# A nanobody against a bacterial four helix bundle protein

Target, a bacterial four helix bundle protein: MKGDDIAERLLDFSARIVKLANALPKSTVGMHVCGQIVRSGTSAGANYEEARGAESKSDFVHKLAISLKELRETRYWLKVISRTELIAPARMRRITQEADELCRIVSKSISTVRQRKPNAEKRR

Starting nanobody, numbered sequentially along its chain: QVQLVESGGGLVQVGGSLRLSCVVSGSVSRLNIMGWYRQAPGKRREMVADIDSYGSPEYAGSVKGRFTISRDNAKKTSYLQMNNVKPEDTGVYYCRLGEFTPYWGQGTQVTVSS

Predicted starting complex, target first:
Amino acid sequence: MKGDDIAERLLDFSARIVKLANALPKSTVGMHVCGQIVRSGTSAGANYEEARGAESKSDFVHKLAISLKELRETRYWLKVISRTELIAPARMRRITQEADELCRIVSKSISTVRQRKPNAEKRR
Amino acid sequence: QVQLVESGGGLVQVGGSLRLSCVVSGSVSRLNIMGWYRQAPGKRREMVADIDSYGSPEYAGSVKGRFTISRDNAKKTSYLQMNNVKPEDTGVYYCRLGEFTPYWGQGTQVTVSS
């Protein structure tokens, strides 16, 4: 999967997270989860875009690692929403699957870059 | 403002085939999950199939292997190909657009006769 495709997929995921957040109850608990998942769920794509502009292998891996961290946090909040039924679990299935897939994709991207031969790019 | 219009319903013999279409019109900025639900008399509306914006389908167990969902994003249309239909497939079929705040169509009747 190419970087442009991953970036678009993360942007779509961010948009879906915003729509999910708007469907959360306006209770104290719902508003707390809304704030957390919007931050983490939209930050994943933003950090991926920063990584695409990286000027070194070290900077690239660092930005991807931040993106992955945000995706894992988002996945946690999606599970919280499902377990507590803040949104019906049936409605959470596809977005949770996408979070899992994006975690795997970004993790693989990090592994691939770390296996690159040293003289192909400068190390930092 | 967003309208979903189903078509293709009607009478079909047991073991036969039928293709439903759902066209989305109106002010919608982005198509998301598109799906098909059905409701038999006296029963609750149940999911039949849905398909995400990347073309990944999912099916209810009762229709897996017999029904195929697809989409044409350029035409804002989803399709449900119903093959090898059974009497229990009889019901009103509703088109659905959206993941968390969905839009619904008016429904189209499918009747499976022996």

All structures and changes in binding described here are predictions, not measurements.

## 1. Positions 50 and 100

With glycine in place of Asp50 (CDR2) and leucine in place of Phe100 (CDR3), the nanobody underperforms badly in silico. Asp50 forms salt bridges with target Arg93 and Arg94, while Phe100 rests against target Lys19, Leu20 and Ile95. The variant has no reliable pose, so the damage cannot be traced.

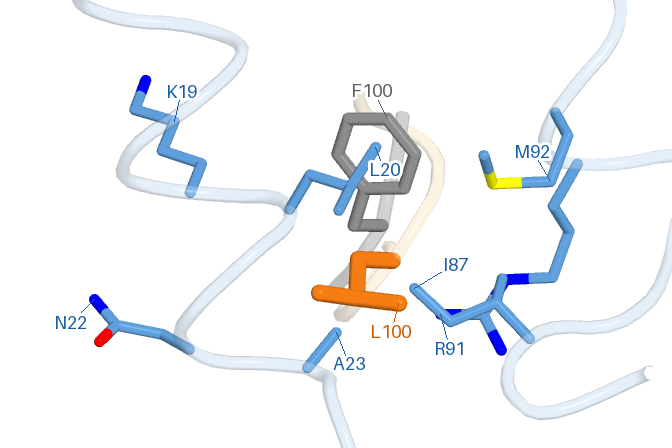
Leucine (orange) in place of Phe100 (gray), overlaid on the earlier pose, near target Lys19, Leu20 and Met92 (blue). In every panel, a dashed line is a polar contact in that particular model; the description keeps to bonds found in a majority of the models.

## 2. Positions 50 and 100

Tyrosine in place of both Asp50 and Phe100 is expected to give a much weaker binder. Position 100 stays aromatic and position 50 loses its charge, but the pose is too uncertain to interpret.

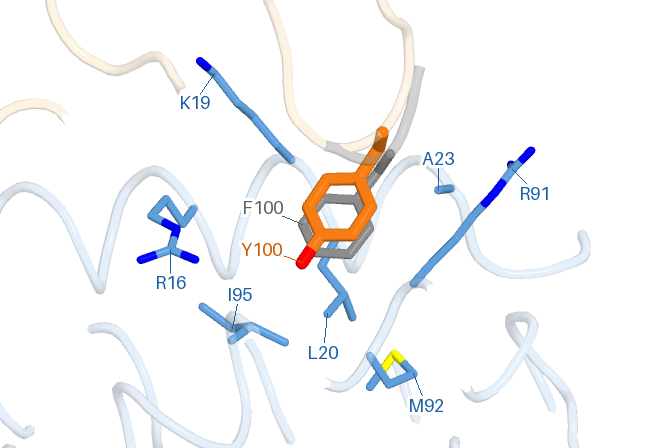
Tyrosine in place of Phe100, with target Lys19, Leu20 and Ile95.

## 3. Positions 33 and 54

Valine in place of Ile33 (CDR1) and tryptophan in place of Tyr54 (CDR2) leave predicted binding about level. Valine preserves the contact with target Arg94, and the larger ring trades target Arg9 for Asp12. The starting design remains the current lead.

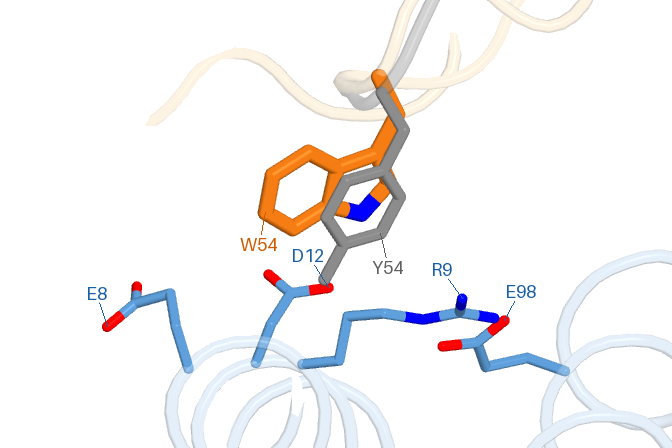
Tryptophan in place of Tyr54, with target Arg9 and Asp12.

## 4. Positions 33, 50 and 100

This variant has serine in place of Ile33, methionine in place of Asp50 and alanine in place of Phe100. It underperforms severely in silico. Nonpolar surface and a negative charge disappear together, and no dependable pose emerges.

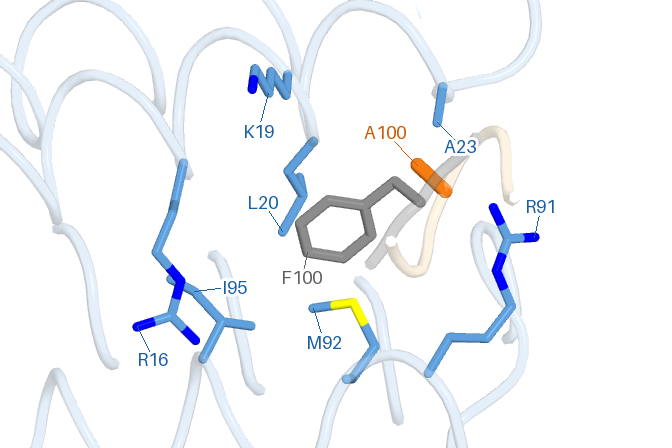
Alanine in place of Phe100, overlaid on the earlier pose, near target Leu20 and Ile95.

## 5. Positions 33 and 58

Tryptophan in place of Ile33 and glutamine in place of Glu58 (CDR2) make an expected weaker binder. The tryptophan only grazes target Arg94. Glutamine keeps the hydrogen bond to target Gln97 but, being neutral, loses the salt bridge to Arg93. Either loss could matter.

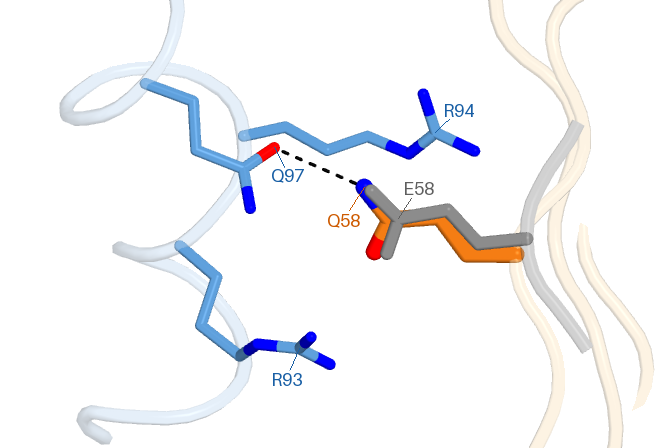
Glutamine in place of Glu58, with target Arg93, Arg94 and Gln97.

## 6. Positions 54 and 100

With arginine in place of Tyr54 and tryptophan in place of Phe100, the variant outperforms the start in silico and becomes the current lead. Arg54 gains a salt bridge to target Glu98, despite lying near the like charge of Arg9. Trp100 extends to target Ala23 and Met92 and hydrogen-bonds to the Arg16 backbone. Both could contribute.

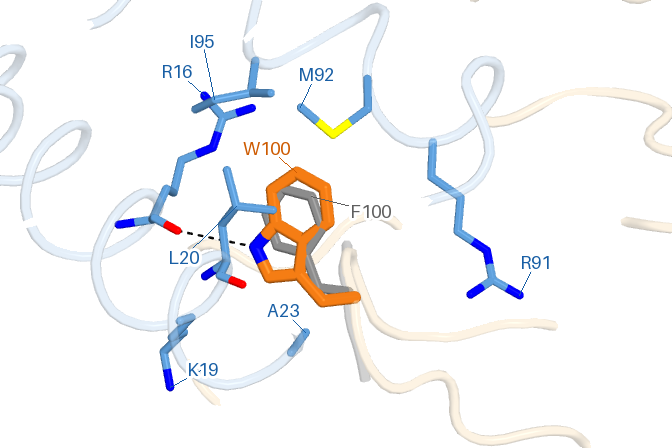
Tryptophan in place of Phe100, with target Arg16, Ala23 and Met92.

## 7. Positions 50, 57 and 100

Tyrosine in place of Asp50, histidine in place of Pro57 (CDR2) and phenylalanine in place of Trp100 yield a far weaker predicted binder. Tyr50 hydrogen-bonds to target Arg94 but cannot form a salt bridge, and binder Ser56 and Glu58 lose contacts with that arginine. His57 makes no lasting contact, and Phe100 covers less of the target.

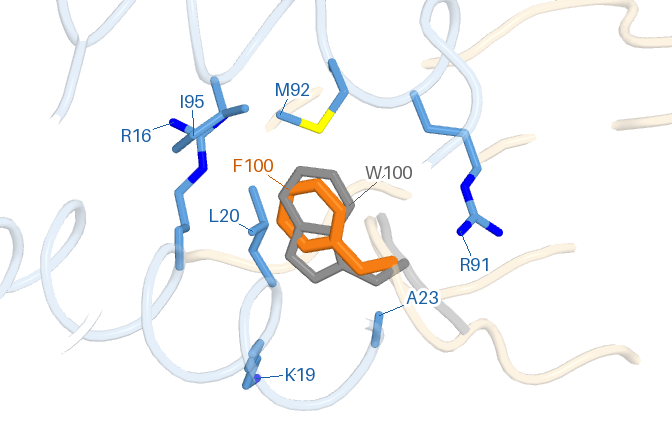
Phenylalanine in place of Trp100, with target Lys19, Leu20 and Ile95.

## 8. Positions 31, 52 and 96

Combining isoleucine in place of Leu31 (CDR1), serine in place of Asp52 (CDR2) and threonine in place of Arg96 (CDR3) underperforms in silico. Position 31 loses contact with target Asp12, and the salt bridges from binder positions 52 and 54 to Arg94 and Glu98 vanish. Removing a like charge beside target Arg91 apparently does not compensate.

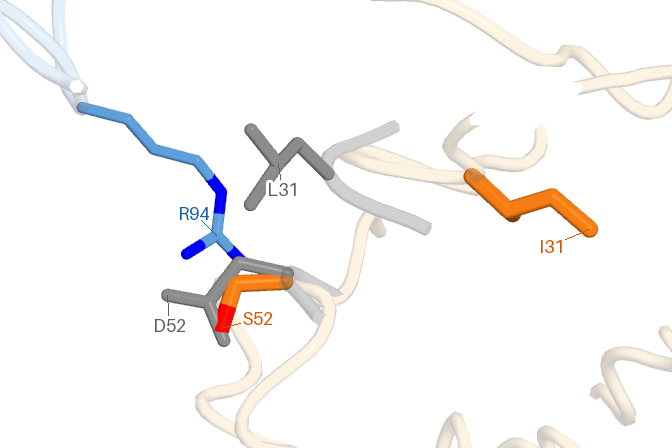
Isoleucine in place of Leu31 and serine in place of Asp52, with target Arg94 and the old binder overlaid on the new pose.

## 9. Positions 52, 54 and 102

Serine in place of Asp52, tyrosine in place of Arg54 and glutamate in place of Pro102 (CDR3) are expected to weaken binding. The salt bridges from positions 52 and 54 again go, probably outweighing a hydrogen bond from Tyr54 to target Asp12. Glu102 merely brushes target Arg91.

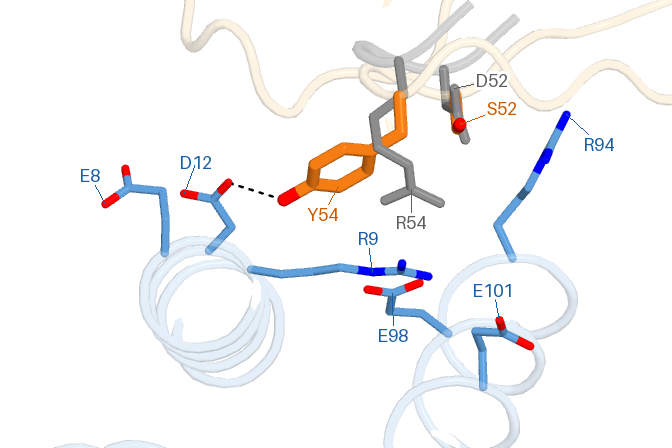
Tyrosine in place of Arg54 and serine in place of Asp52, with target Asp12, Arg94 and Glu98.

## 10. Positions 50 and 51

With serine in place of Asp50 and proline in place of Ile51 (CDR2), the variant underperforms by a wide margin in silico. Serine removes the charge facing target Arg94, and proline may distort the backbone, but no trustworthy pose is available to confirm either explanation.

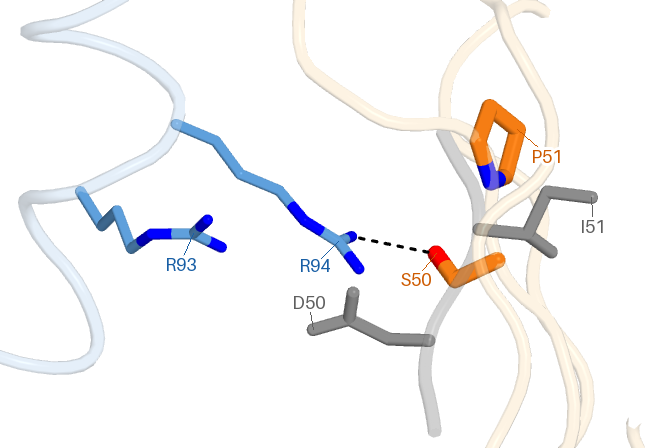
Serine in place of Asp50 and proline in place of Ile51, with target Arg93 and Arg94.

## 11. Positions 53 and 102

Tyrosine in place of Ser53 (CDR2) and glutamate in place of Pro102 give an expected stronger binder, now the current lead. Neither original residue contacts the target consistently. Tyr53 lies against target Asp12 and Arg16, and Glu102 forms a salt bridge with Arg91. The pair seems to widen the interface while sparing its existing charge pairs.

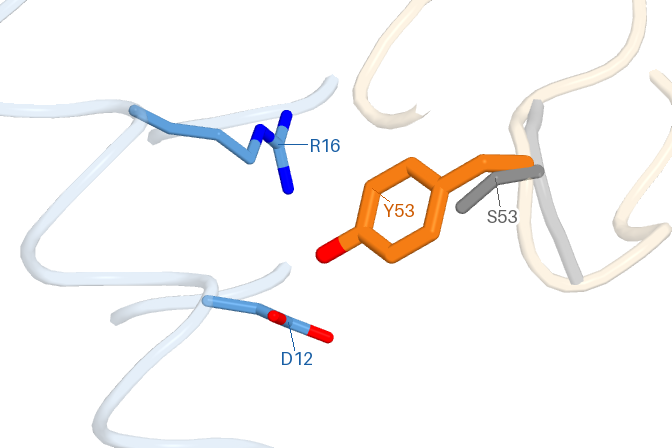
Tyrosine in place of Ser53, with target Asp12 and Arg16.

## 12. Positions 31 and 50

The variant with aspartate in place of Leu31 and asparagine in place of Asp50 underperforms in silico. Asp31 leaves target Asp12 and gains a salt bridge to Lys19. Asn50 hydrogen-bonds to target Arg94 without the salt bridge. Because asparagine resembles aspartate in shape, the missing charge is a plausible cause.

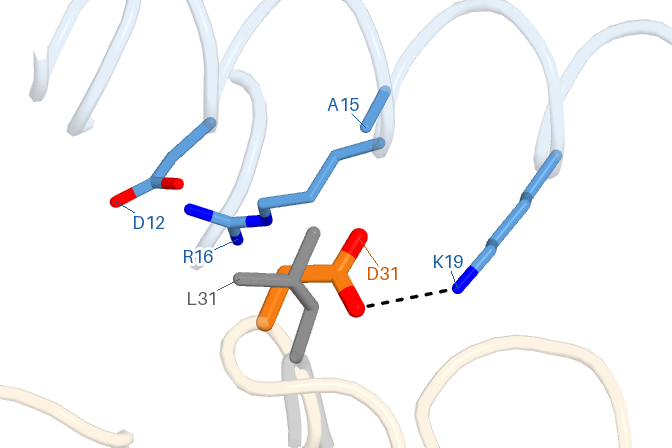
Aspartate in place of Leu31, with target Asp12, Arg16 and Lys19.

## 13. Positions 32, 100 and 101

Aspartate in place of Asn32 (CDR1), phenylalanine in place of Trp100 and arginine in place of Thr101 (CDR3) together outperform the current lead in silico and are carried forward. Asp32 and Arg101 only skim target Lys19 and Arg91, respectively. Phe100 keeps target Lys19, Leu20, Met92 and Ile95 but covers less than tryptophan. These contacts do not explain the gain.

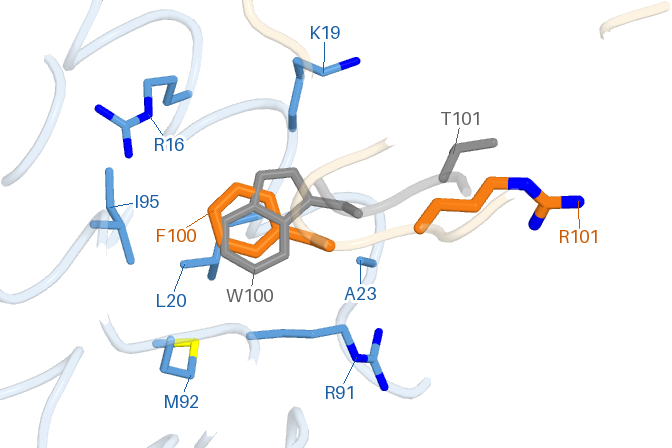
Phenylalanine in place of Trp100 and arginine in place of Thr101, with target Leu20, Arg91 and Ile95.

## 14. Positions 58 and 99

A much weaker binder is expected from tryptophan in place of Glu58 and aspartate in place of Glu99 (CDR3). Asp99 retains the salt bridge to target Arg16. Trp58 leans on target Arg93 but loses both that salt bridge and the Arg94 contact, making it the likelier cause.

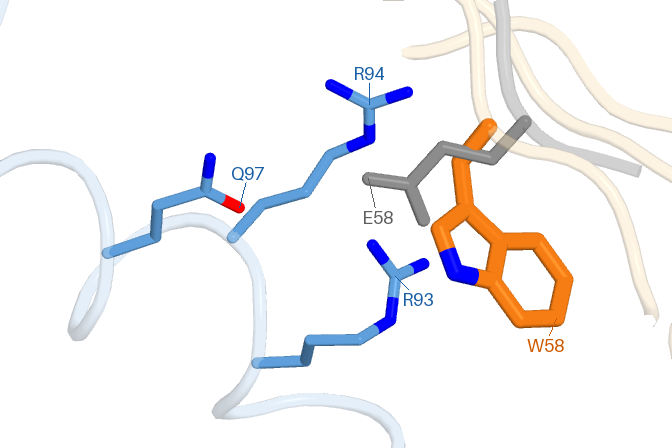
Tryptophan in place of Glu58, with target Arg93 and Arg94.

## 15. Positions 31, 52 and 101

With methionine in place of Leu31, isoleucine in place of Asp52 and histidine in place of Arg101, the variant underperforms in silico. Met31 trades target Arg16 for Ala15, and position 101 stays peripheral. Ile52 touches target Arg94 without a salt bridge; binder Glu58 supplies one instead, apparently not enough.

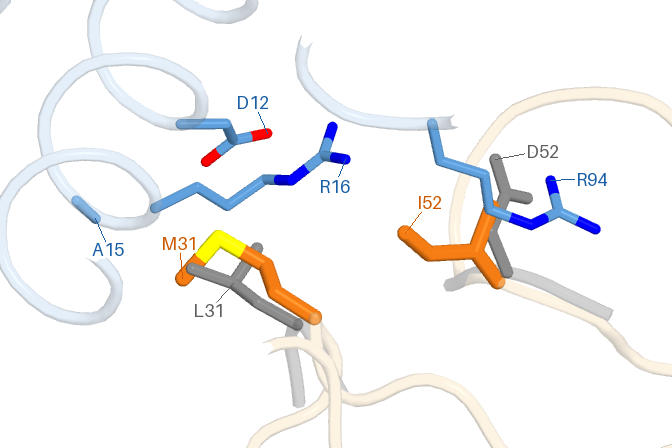
Methionine in place of Leu31 and isoleucine in place of Asp52, with target Asp12, Ala15 and Arg94.

## 16. Positions 53 and 100

Histidine in place of Tyr53 and methionine in place of Phe100 perform on a par with the current lead in silico and are not retained. His53 hydrogen-bonds to target Asp12. Met100 keeps target Leu20 and shifts toward Ala23 and Ile87, suggesting that this nonpolar patch does not require a ring.

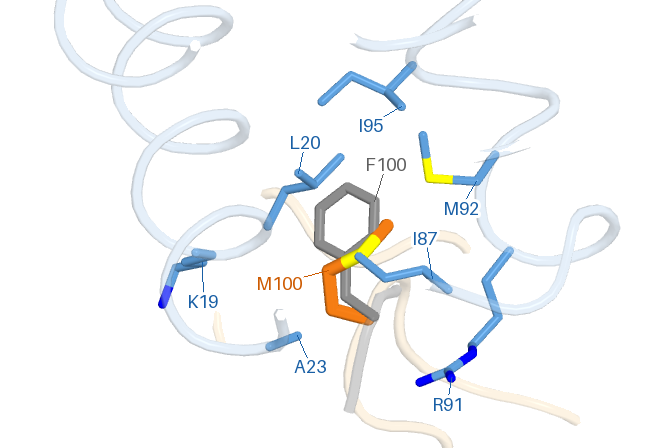
Methionine in place of Phe100, with target Leu20, Ala23 and Ile87.

## 17. Positions 33 and 96

Phenylalanine in place of Ile33 and tyrosine in place of Arg96 produce an expected weaker binder. Phe33 adds contact with target Arg16, and Tyr96 removes the like charge near Arg91. However, binder Asp52 no longer nestles against Arg94, and Phe100 loses its backbone hydrogen bond to Arg91. The new rings may disturb their neighbors.

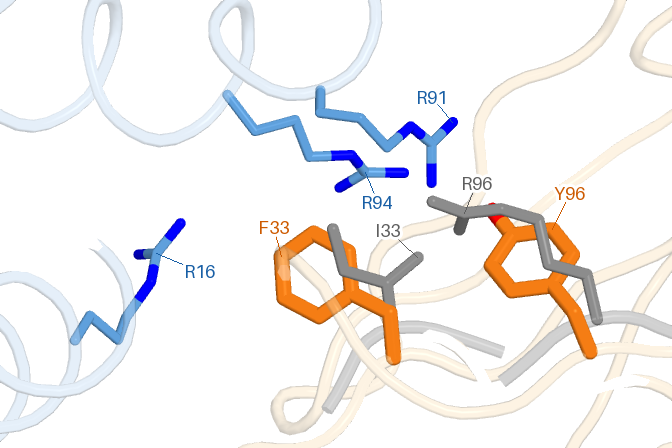
Phenylalanine in place of Ile33 and tyrosine in place of Arg96, with target Arg16, Arg91 and Arg94.

## 18. Positions 50 and 101

Glutamine in place of both Asp50 and Arg101 underperforms in silico. Position 101 remains marginal. Gln50 loses the salt bridge to target Arg94, and binder Asp52 and Ser56 each lose a contact there. Although binder Glu58 gains a salt bridge to it, the network around this arginine appears loosened.

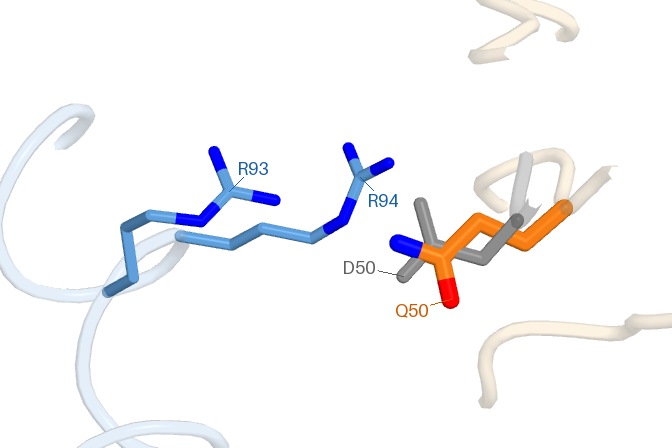
Glutamine in place of Asp50, with target Arg93 and Arg94.

## What the predictions favor

The best design is variant 13, which acquires Asp32, Tyr53, Arg54, Arg101 and Glu102. It has a confidently modelled interface and is expected to be a much stronger binder than the start.

Final sequence: QVQLVESGGGLVQVGGSLRLSCVVSGSVSRLDIMGWYRQAPGKRREMVADIDYRGSPEYAGSVKGRFTISRDNAKKTSYLQMNNVKPEDTGVYYCRLGEFREYWGQGTQVTVSS

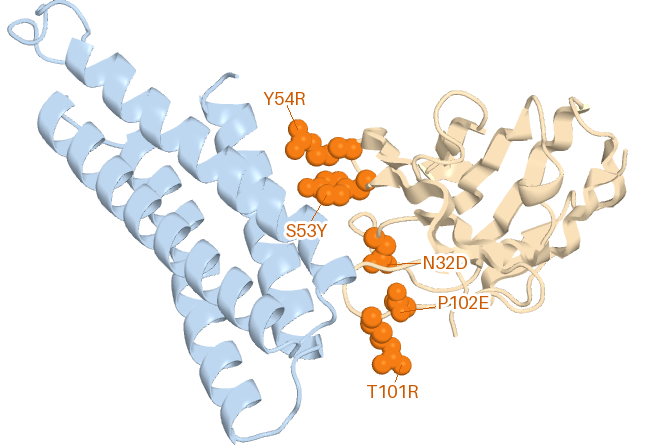
The final complex, with the target pale blue, the binder pale orange and the side chains that differ from the start as orange spheres.

Substitutions always come in groups here, so individual roles are inferred. The predictions chiefly favor acidic binder residues facing the target's arginines: Asp50 and Asp52 at Arg94, Glu58 at Arg93 and Glu99 at Arg16. Binder position 100 suits a sizeable hydrophobic side chain (phenylalanine, tryptophan or methionine) over the patch around target Leu20.

Around target Asp12, the favored design offers Arg30 for a salt bridge and Leu31 and Tyr53 for packing, while its Arg54 pairs with target Glu98. Binder position 33 appears best kept to isoleucine or valine.

Above all, the predictions argue against removing the negative charge at binder position 50, 52 or 58: every variant that does so underperforms in silico, even with a similarly shaped amide at 50 or 58. Variants with a large ring at 33 or without Arg96 are also disfavored.